Target, an EF-hand domain-containing protein from Neobacillus: MIENNVLGFHKVCVYSLKMKPKEFVFIFAKNEQEANQFYKKTFQQMPMNCHEYYLDFKFTRGDGVISFREMRKEFESFPAIAGYFRR

Starting binder, a nanobody: QVQLQESGGGLVQAGGSLRLSCTASGRTGSIGLSGWFRQAPGKEREFVATVNSSGDSTDYADSVKGRFTISRDNAKNTVYLQMNSLKPEDTAVYYCAAFGDLGSGGSGNGFYWGQGTQVTVSS

Folding the sequences together gives this model.
């Protein structure tokens, strides 16, 4: 297994994919095309939209705070679903 | 960690019904979206249905709309797939899946699969 801090790992971005007006999935992928393709393979339909999101965006996890950049290091392979979010 | 265990698969005649169950254990509070996927021999795994953790939002593949219903019982940490009007084309291994809620403070392992349960629909 290649360690998470190998150069190829650092080319992975995060994308916000809108499933429904108030529901999103975040996907780690190399580019928007890969994120959309992974979403379609997973959910058998296109998202309403897809936007690259800030890797340094921070959100609550447990009693702490984490960024997507830090969370990315926890994954073994890409593309991958980072998580589900509902407004 | 979340562990998922499916049950309820089996052999049924076309037109029949089955109810699949998926019981989650471990850090189940981090689950934001649950679902069912299936894989028929020689085909890629395909989406069947999802339900969010509150149960108020569902989605279905076009091929199962009107025939399948996903639901959940949060007290039992269990997600169900009620499959009615079954067709031979529904024959597959059915997998339960769970996706972590980004906003709940769940772990970075927000994507979990069960081991699968076989559904076989005879003509």
């Amino acid at each position: 297994m290649i360690e998470n801090n190998v150069l190829g790992f650092h080319k992975v971005c995060v994308y916000s994919l809108k499933m429904k007006p108030k529901e999103f999935v975040f996907i780690f992928a190399k580019n928007e095309q890969e994120a959309n393709q992974f979403y379609k393979k997973t959910f058998q339909q296109m998202p309403m939209n897809c936007h690259e999101y800030y890797l340094d965006f921070k959100f609550t996890r447990g009693d702490g705070v984490i960024s997507f950049r830090e969370m990315r290091k926890e994954f073994e392979s890409f593309p991958a679903i980072a998580g589900y979010f509902r407004r | 960690q979340v562990q998922l265990q499916e049950s309820g698969g089996g052999l049924v005649q076309a037109g029949g019904s089955l109810r699949l169950s998926c019981t989650a254990s471990g850090r189940t509070g981090s689950i934001g979206l649950s679902g069912w996927f299936r894989q028929a021999p020689g085909k890629e795994r395909e989406f069947v249905a999802t339900v969010n953790s509150s149960g108020d939002s569902t989605d279905y593949a076009d091929s199962v709309k009107g025939r399948f219903t996903i639901s959940r019982d949060n007290a039992k940490n269990t997600v169900y797939l009620q499959m009615n009007s079954l067709k031979p084309e529904d024959t597959a291994v059915y997998y339960c899946a769970a996706f972590g809620d980004l906003g709940s403070g769940g772990s970075g392992n927000g994507f979990y699969w069960g081991q699968g349960t076989q559904v076989t629909v005879s003509s």

The site spans target strands carrying M19, K20, F26, F59 and I81 to R86, and helices carrying T42, F43 and F68. Numbering runs sequentially along each chain, and every swap is in the binder. All structures, gains, losses and ties here are computed rather than measured.

## Design 1

Before ordering G to L at position 100, should we expect it to hurt binding?

Prediction: Yes, badly. In CDR3, G100 makes a backbone hydrogen bond with target Y84. Leucine could make that bond too, yet no reliable pose emerges, so the contacts leave the loss unexplained.

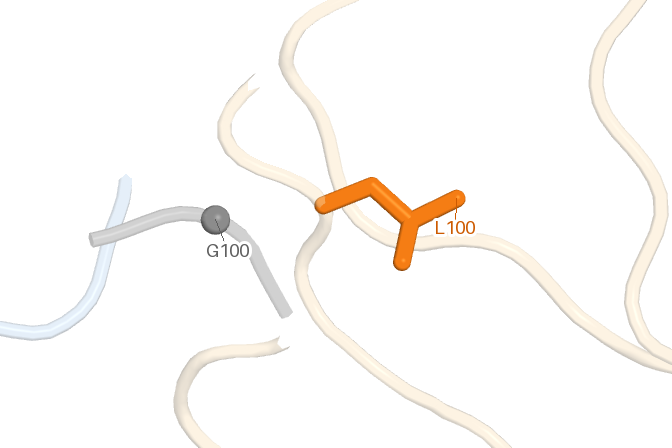
G to L at position 100 on the parent's pose, old side chain gray and new orange, with no target residue (otherwise blue) near enough to draw. Throughout, dashed lines are the polar contacts of just the one model drawn; a bond that most other predictions lack is treated as absent in the text.

## Design 2

Statement: G to L at position 100 with S to R at position 107 would impair predicted recognition. True?

Prediction: True, severely. S107 has no stable target contact to lose, and the complex is again unresolved. The leucine alone does as much in this parent sequence, so arginine's effect is unclear.

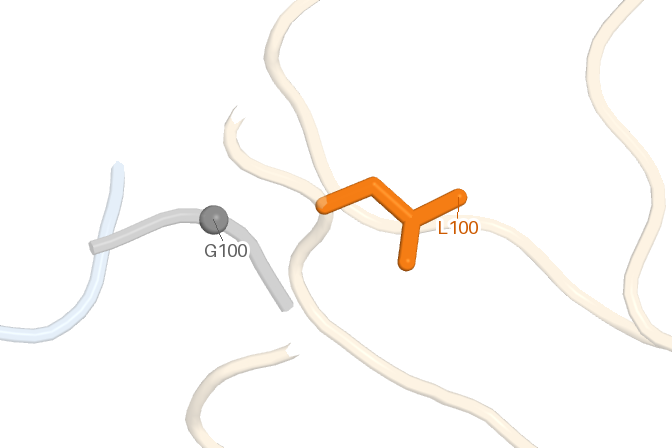
G to L at position 100 on the parent's pose, with no target residue near enough to draw.

## Design 3

Does L to Y at position 102, with G to Q at position 105, reduce predicted affinity?

Prediction: Yes, it does. L102 nestles against target F26, F59, F68 and G83 and pairs its backbone with Y84. Tyrosine reaches F57 and F85 but loses the G83 contact and backbone bond, perhaps through bulk. Position 105 stays peripheral, though neither swap is isolated.

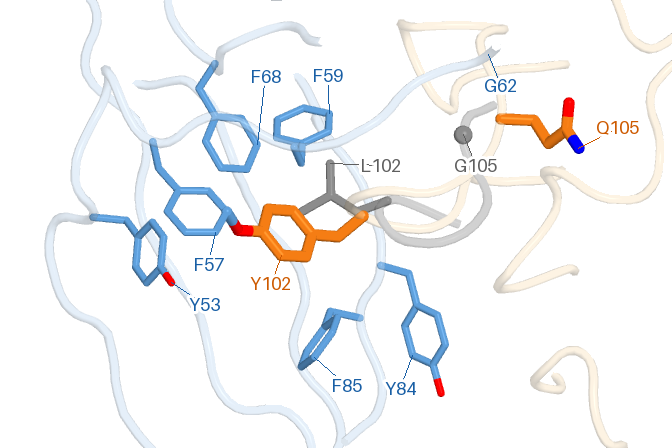
L to Y at position 102 and G to Q at position 105, with target residues including F57, F59, F68, Y84 and F85.

## Design 4

Is G to D at position 103, with F to A at position 111, expected to improve or worsen binding?

Prediction: Improve it. D103 rests on target F85, where glycine had no lasting contact, while A111 gives up most of phenylalanine's contact with target I81. Binder L33 also gains target M19. CDR3 may settle differently, but the credit cannot be divided. Both swaps enter the parent sequence.

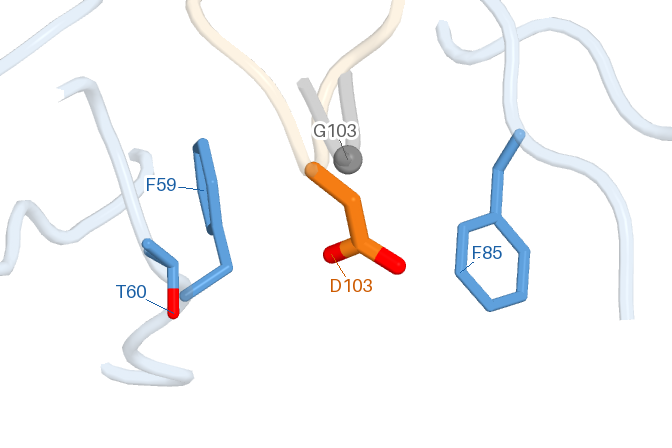
G to D at position 103, with target F59, T60 and F85.

## Design 5

Before ordering G to S at position 32, should we expect binding to suffer?

Prediction: Yes, greatly. G32 in CDR1 only grazes target Y84, yet serine leaves no dependable pose. The loop may need glycine's small size or backbone freedom.

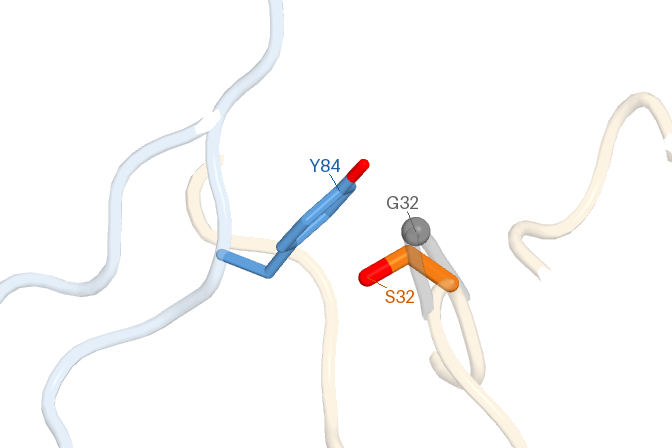
G to S at position 32, with target Y84.

## Design 6

Statement: G to L at position 100 would impair predicted recognition in the current parent sequence. True?

Prediction: Not true; recognition improves. L100 keeps the backbone bond with target Y84, binder L102 gains target A82, and binder G110 pairs its backbone with target I81. The swaps at 103 and 111 apparently let the loop accommodate leucine, perhaps by freeing space. L100 is carried forward.

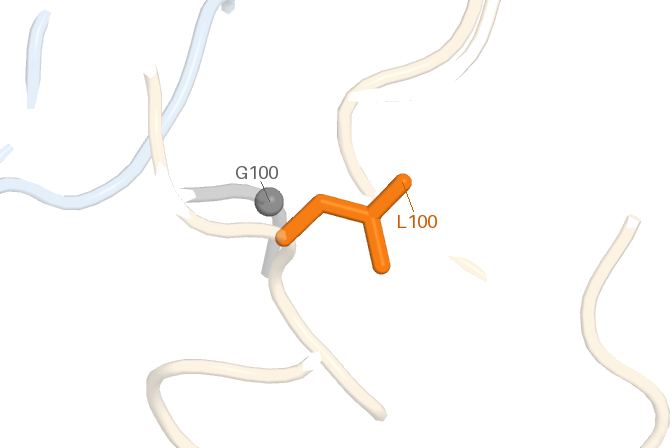
G to L at position 100, with no target residue near enough to draw.

## Design 7

Does L to Y at position 33 reduce predicted affinity?

Prediction: No, it stays about level. Both side chains lie against target M19 and Y84, and tyrosine adds F43 without evident benefit. Either seems to cover this hydrophobic patch, and the parent sequence keeps leucine.

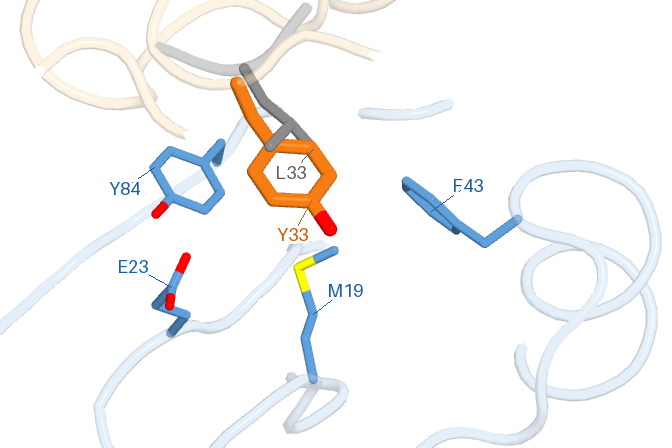
L to Y at position 33, with target M19, E23, F43 and Y84.

## Design 8

Can you tell whether N to V at position 109 improves or worsens modelled binding?

Prediction: Neither; it looks neutral. Both residues merely brush target F75, so a greasier side chain has little to bury. Binder G110 loses its backbone bond with target I81 at no clear cost. N109 stays.

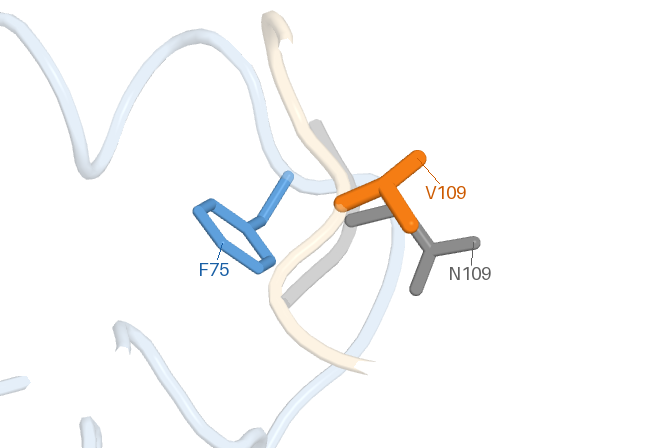
N to V at position 109, with target F75.

## Design 9

Before ordering S to R at position 107 with G to T at position 110, should we expect weaker binding?

Prediction: No, the pair helps. T110 hydrogen-bonds to the backbone of target I81, as glycine did, and adds packing against A82. Position 107 moves from skimming target E74 to lying against target R61, despite their like charges. Threonine's fit is a plausible explanation, but is not tested alone. Both swaps are carried forward.

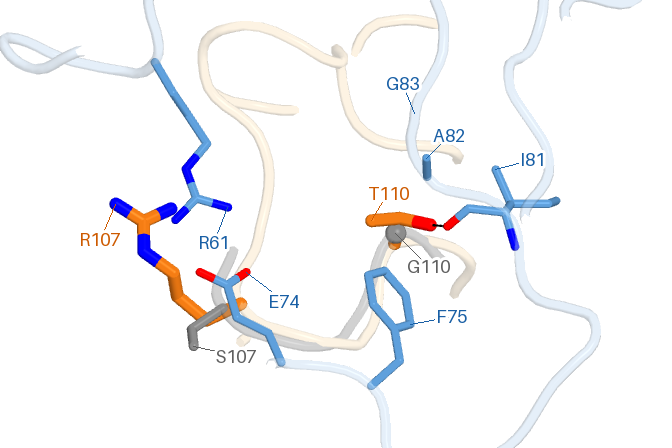
G to T at position 110 and S to R at position 107, with target R61, E74, F75, I81, A82 and G83.

## Design 10

Statement: D to M at position 101 with R to W at position 107 would impair predicted recognition. True?

Prediction: Not true; recognition holds steady. Position 101 remains at the fringe of target G83 and Y84, and W107 largely lets go of target R61. Binder T110 gains packing on target F75 and I81, while binder D103 loses a backbone bond with target G62. These changes may offset one another. Neither swap is kept.

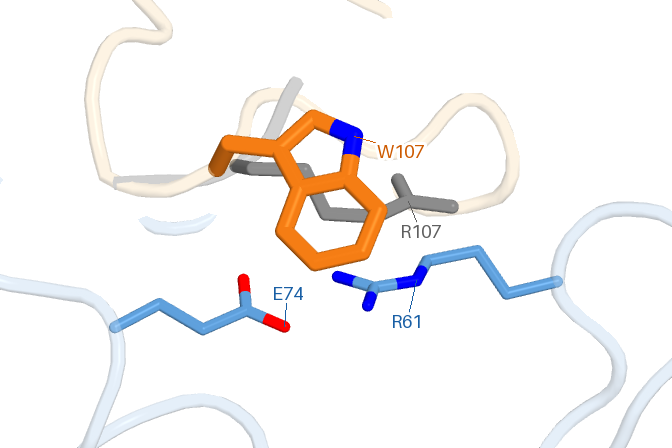
R to W at position 107, with target R61 and E74.

## Design 11

Does L to G at position 33, with G to S at position 108, reduce predicted affinity?

Prediction: Yes, sharply. No convincing pose remains. Glycine removes the side chain covering target M19 and Y84, a likely cost. G108 only skirts target E74 and F75, and serine's share is unknown.

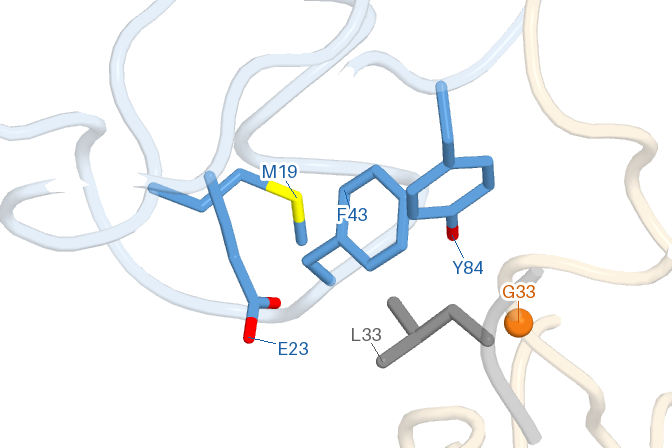
L to G at position 33, with target M19, E23, F43 and Y84.

## Design 12

Is L to Y at position 33, with G to L at position 108, expected to improve or worsen binding?

Prediction: Worsen it considerably. Y33 again covers target M19, F43 and Y84, while L108 loses glycine's faint contact with target E74 and F75. Tyrosine was neutral in an earlier parent sequence, so suspicion falls on 108, where the loop may need glycine.

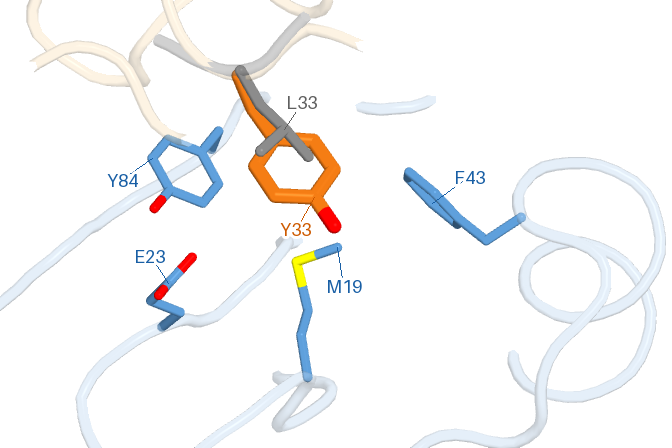
L to Y at position 33, with target M19, E23, F43 and Y84.

## Design 13

Before ordering F to G at position 99 with D to Y at position 103, should we expect binding to suffer?

Prediction: Yes, heavily. In the parent sequence, F99 bridges target T42, F43 and I81, and D103 pairs its backbone with target G62. The variant has no trustworthy pose. Removing the bridging ring is a plausible cause, though tyrosine may contribute.

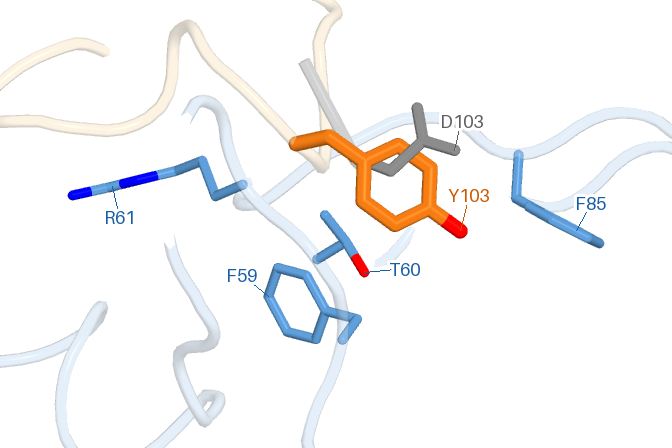
D to Y at position 103, with target F59, T60, R61 and F85.

## Design 14

Statement: S to G at position 54 with D to N at position 101 would impair predicted recognition. True?

Prediction: Not true; little changes. CDR2 loses serine's hydrogen bond to target R86, perhaps dispensable beside binder D56's salt bridge to the same arginine. N101, like aspartate, hardly meets target G83 and Y84. The parent sequence stands.

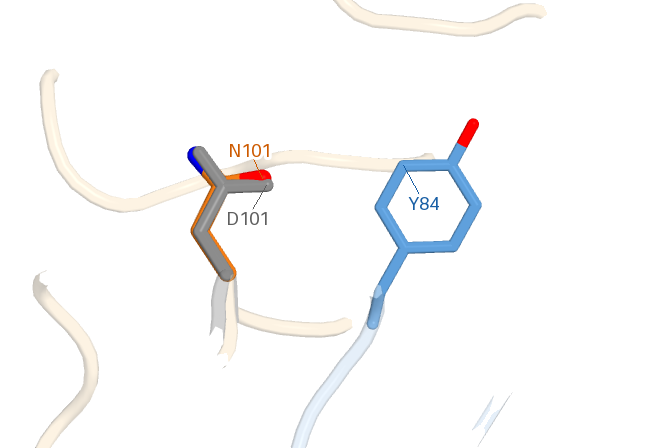
D to N at position 101, with target Y84.

## Design 15

Does L to G at position 33 alone reduce predicted affinity?

Prediction: Yes, drastically. With nothing at 33 to cover target M19 and Y84, no credible pose forms. Since tyrosine is tolerated, this position seems to need hydrophobic bulk. This swap alone could account for Design 11.

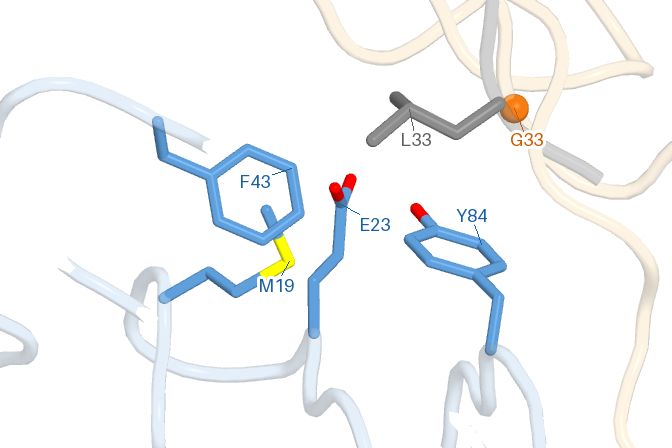
L to G at position 33, with target M19, E23, F43 and Y84.

## Design 16

Can you tell whether D to Y at position 59, with N to D at position 109, improves or worsens modelled binding?

Prediction: It worsens it. Y59 still lies against target K20 and adds Q45, but gives up a negative charge near that lysine. D109 drifts off target F75. Framework contacts shift too, with binder R45 losing its hydrogen bond to the backbone of target K41. Either swap could be responsible.

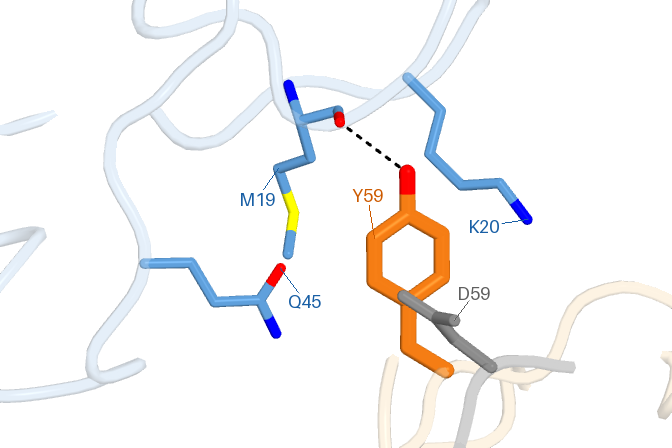
D to Y at position 59, with target M19, K20 and Q45.

## Design 17

Before ordering D to E at position 103, should we expect it to hurt binding?

Prediction: No, it is essentially neutral. Glutamate keeps the backbone bond with target G62 and reaches T60 and F85, while binder R107 gains a salt bridge with target E74. These additions bring no clear gain, so D103 stays.

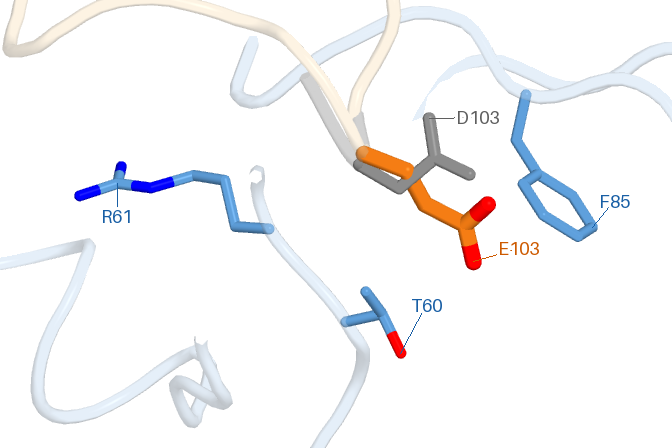
D to E at position 103, with target T60, R61 and F85.

## What this target wants

Design 9 is the best overall and is predicted to bind far better than the start. It carries L100, D103, R107, T110 and A111.

Final sequence: QVQLQESGGGLVQAGGSLRLSCTASGRTGSIGLSGWFRQAPGKEREFVATVNSSGDSTDYADSVKGRFTISRDNAKNTVYLQMNSLKPEDTAVYYCAAFLDLDSGGRGNTAYWGQGTQVTVSS

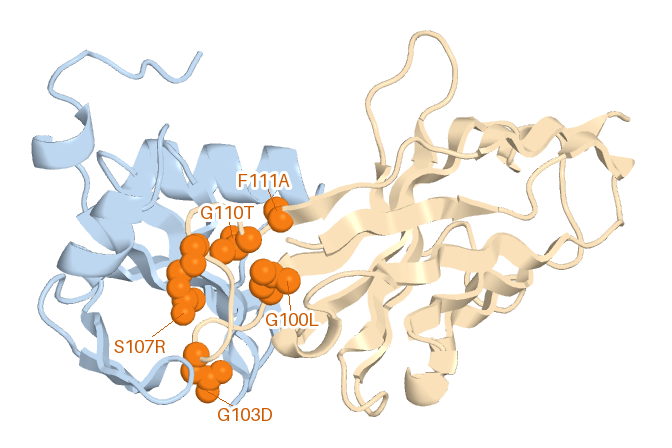
The final complex, target pale blue and binder pale orange, with side chains changed from the start as orange spheres.

The predictions favor a hydrophobic center: leucine or tyrosine at binder position 33 over target M19 and Y84, phenylalanine at 99 across target T42, F43 and I81, and leucine at 102 among target F26, F59, F68 and M71. Binder positions 100 and 102 pair their backbones with target Y84, and T110 holds target I81 and A82. Leucine at 100 is favored only once D103 and A111 are present, and either acidic residue serves at 103.

Around that center, the favored design keeps polar CDR2 contacts, with D56 facing target R86 and S57 meeting target K20 and E23. Binder positions 54, 101 and 107 appear more forgiving.

The predictions argue against glycine at 33 and serine at 32. On evidence from paired swaps, they also discourage glycine at 99, tyrosine at 102, leucine at 108, and Y59 together with D109. Extra contacts alone do not reliably improve predicted binding, and a swap's value can reverse when the rest of its loop changes.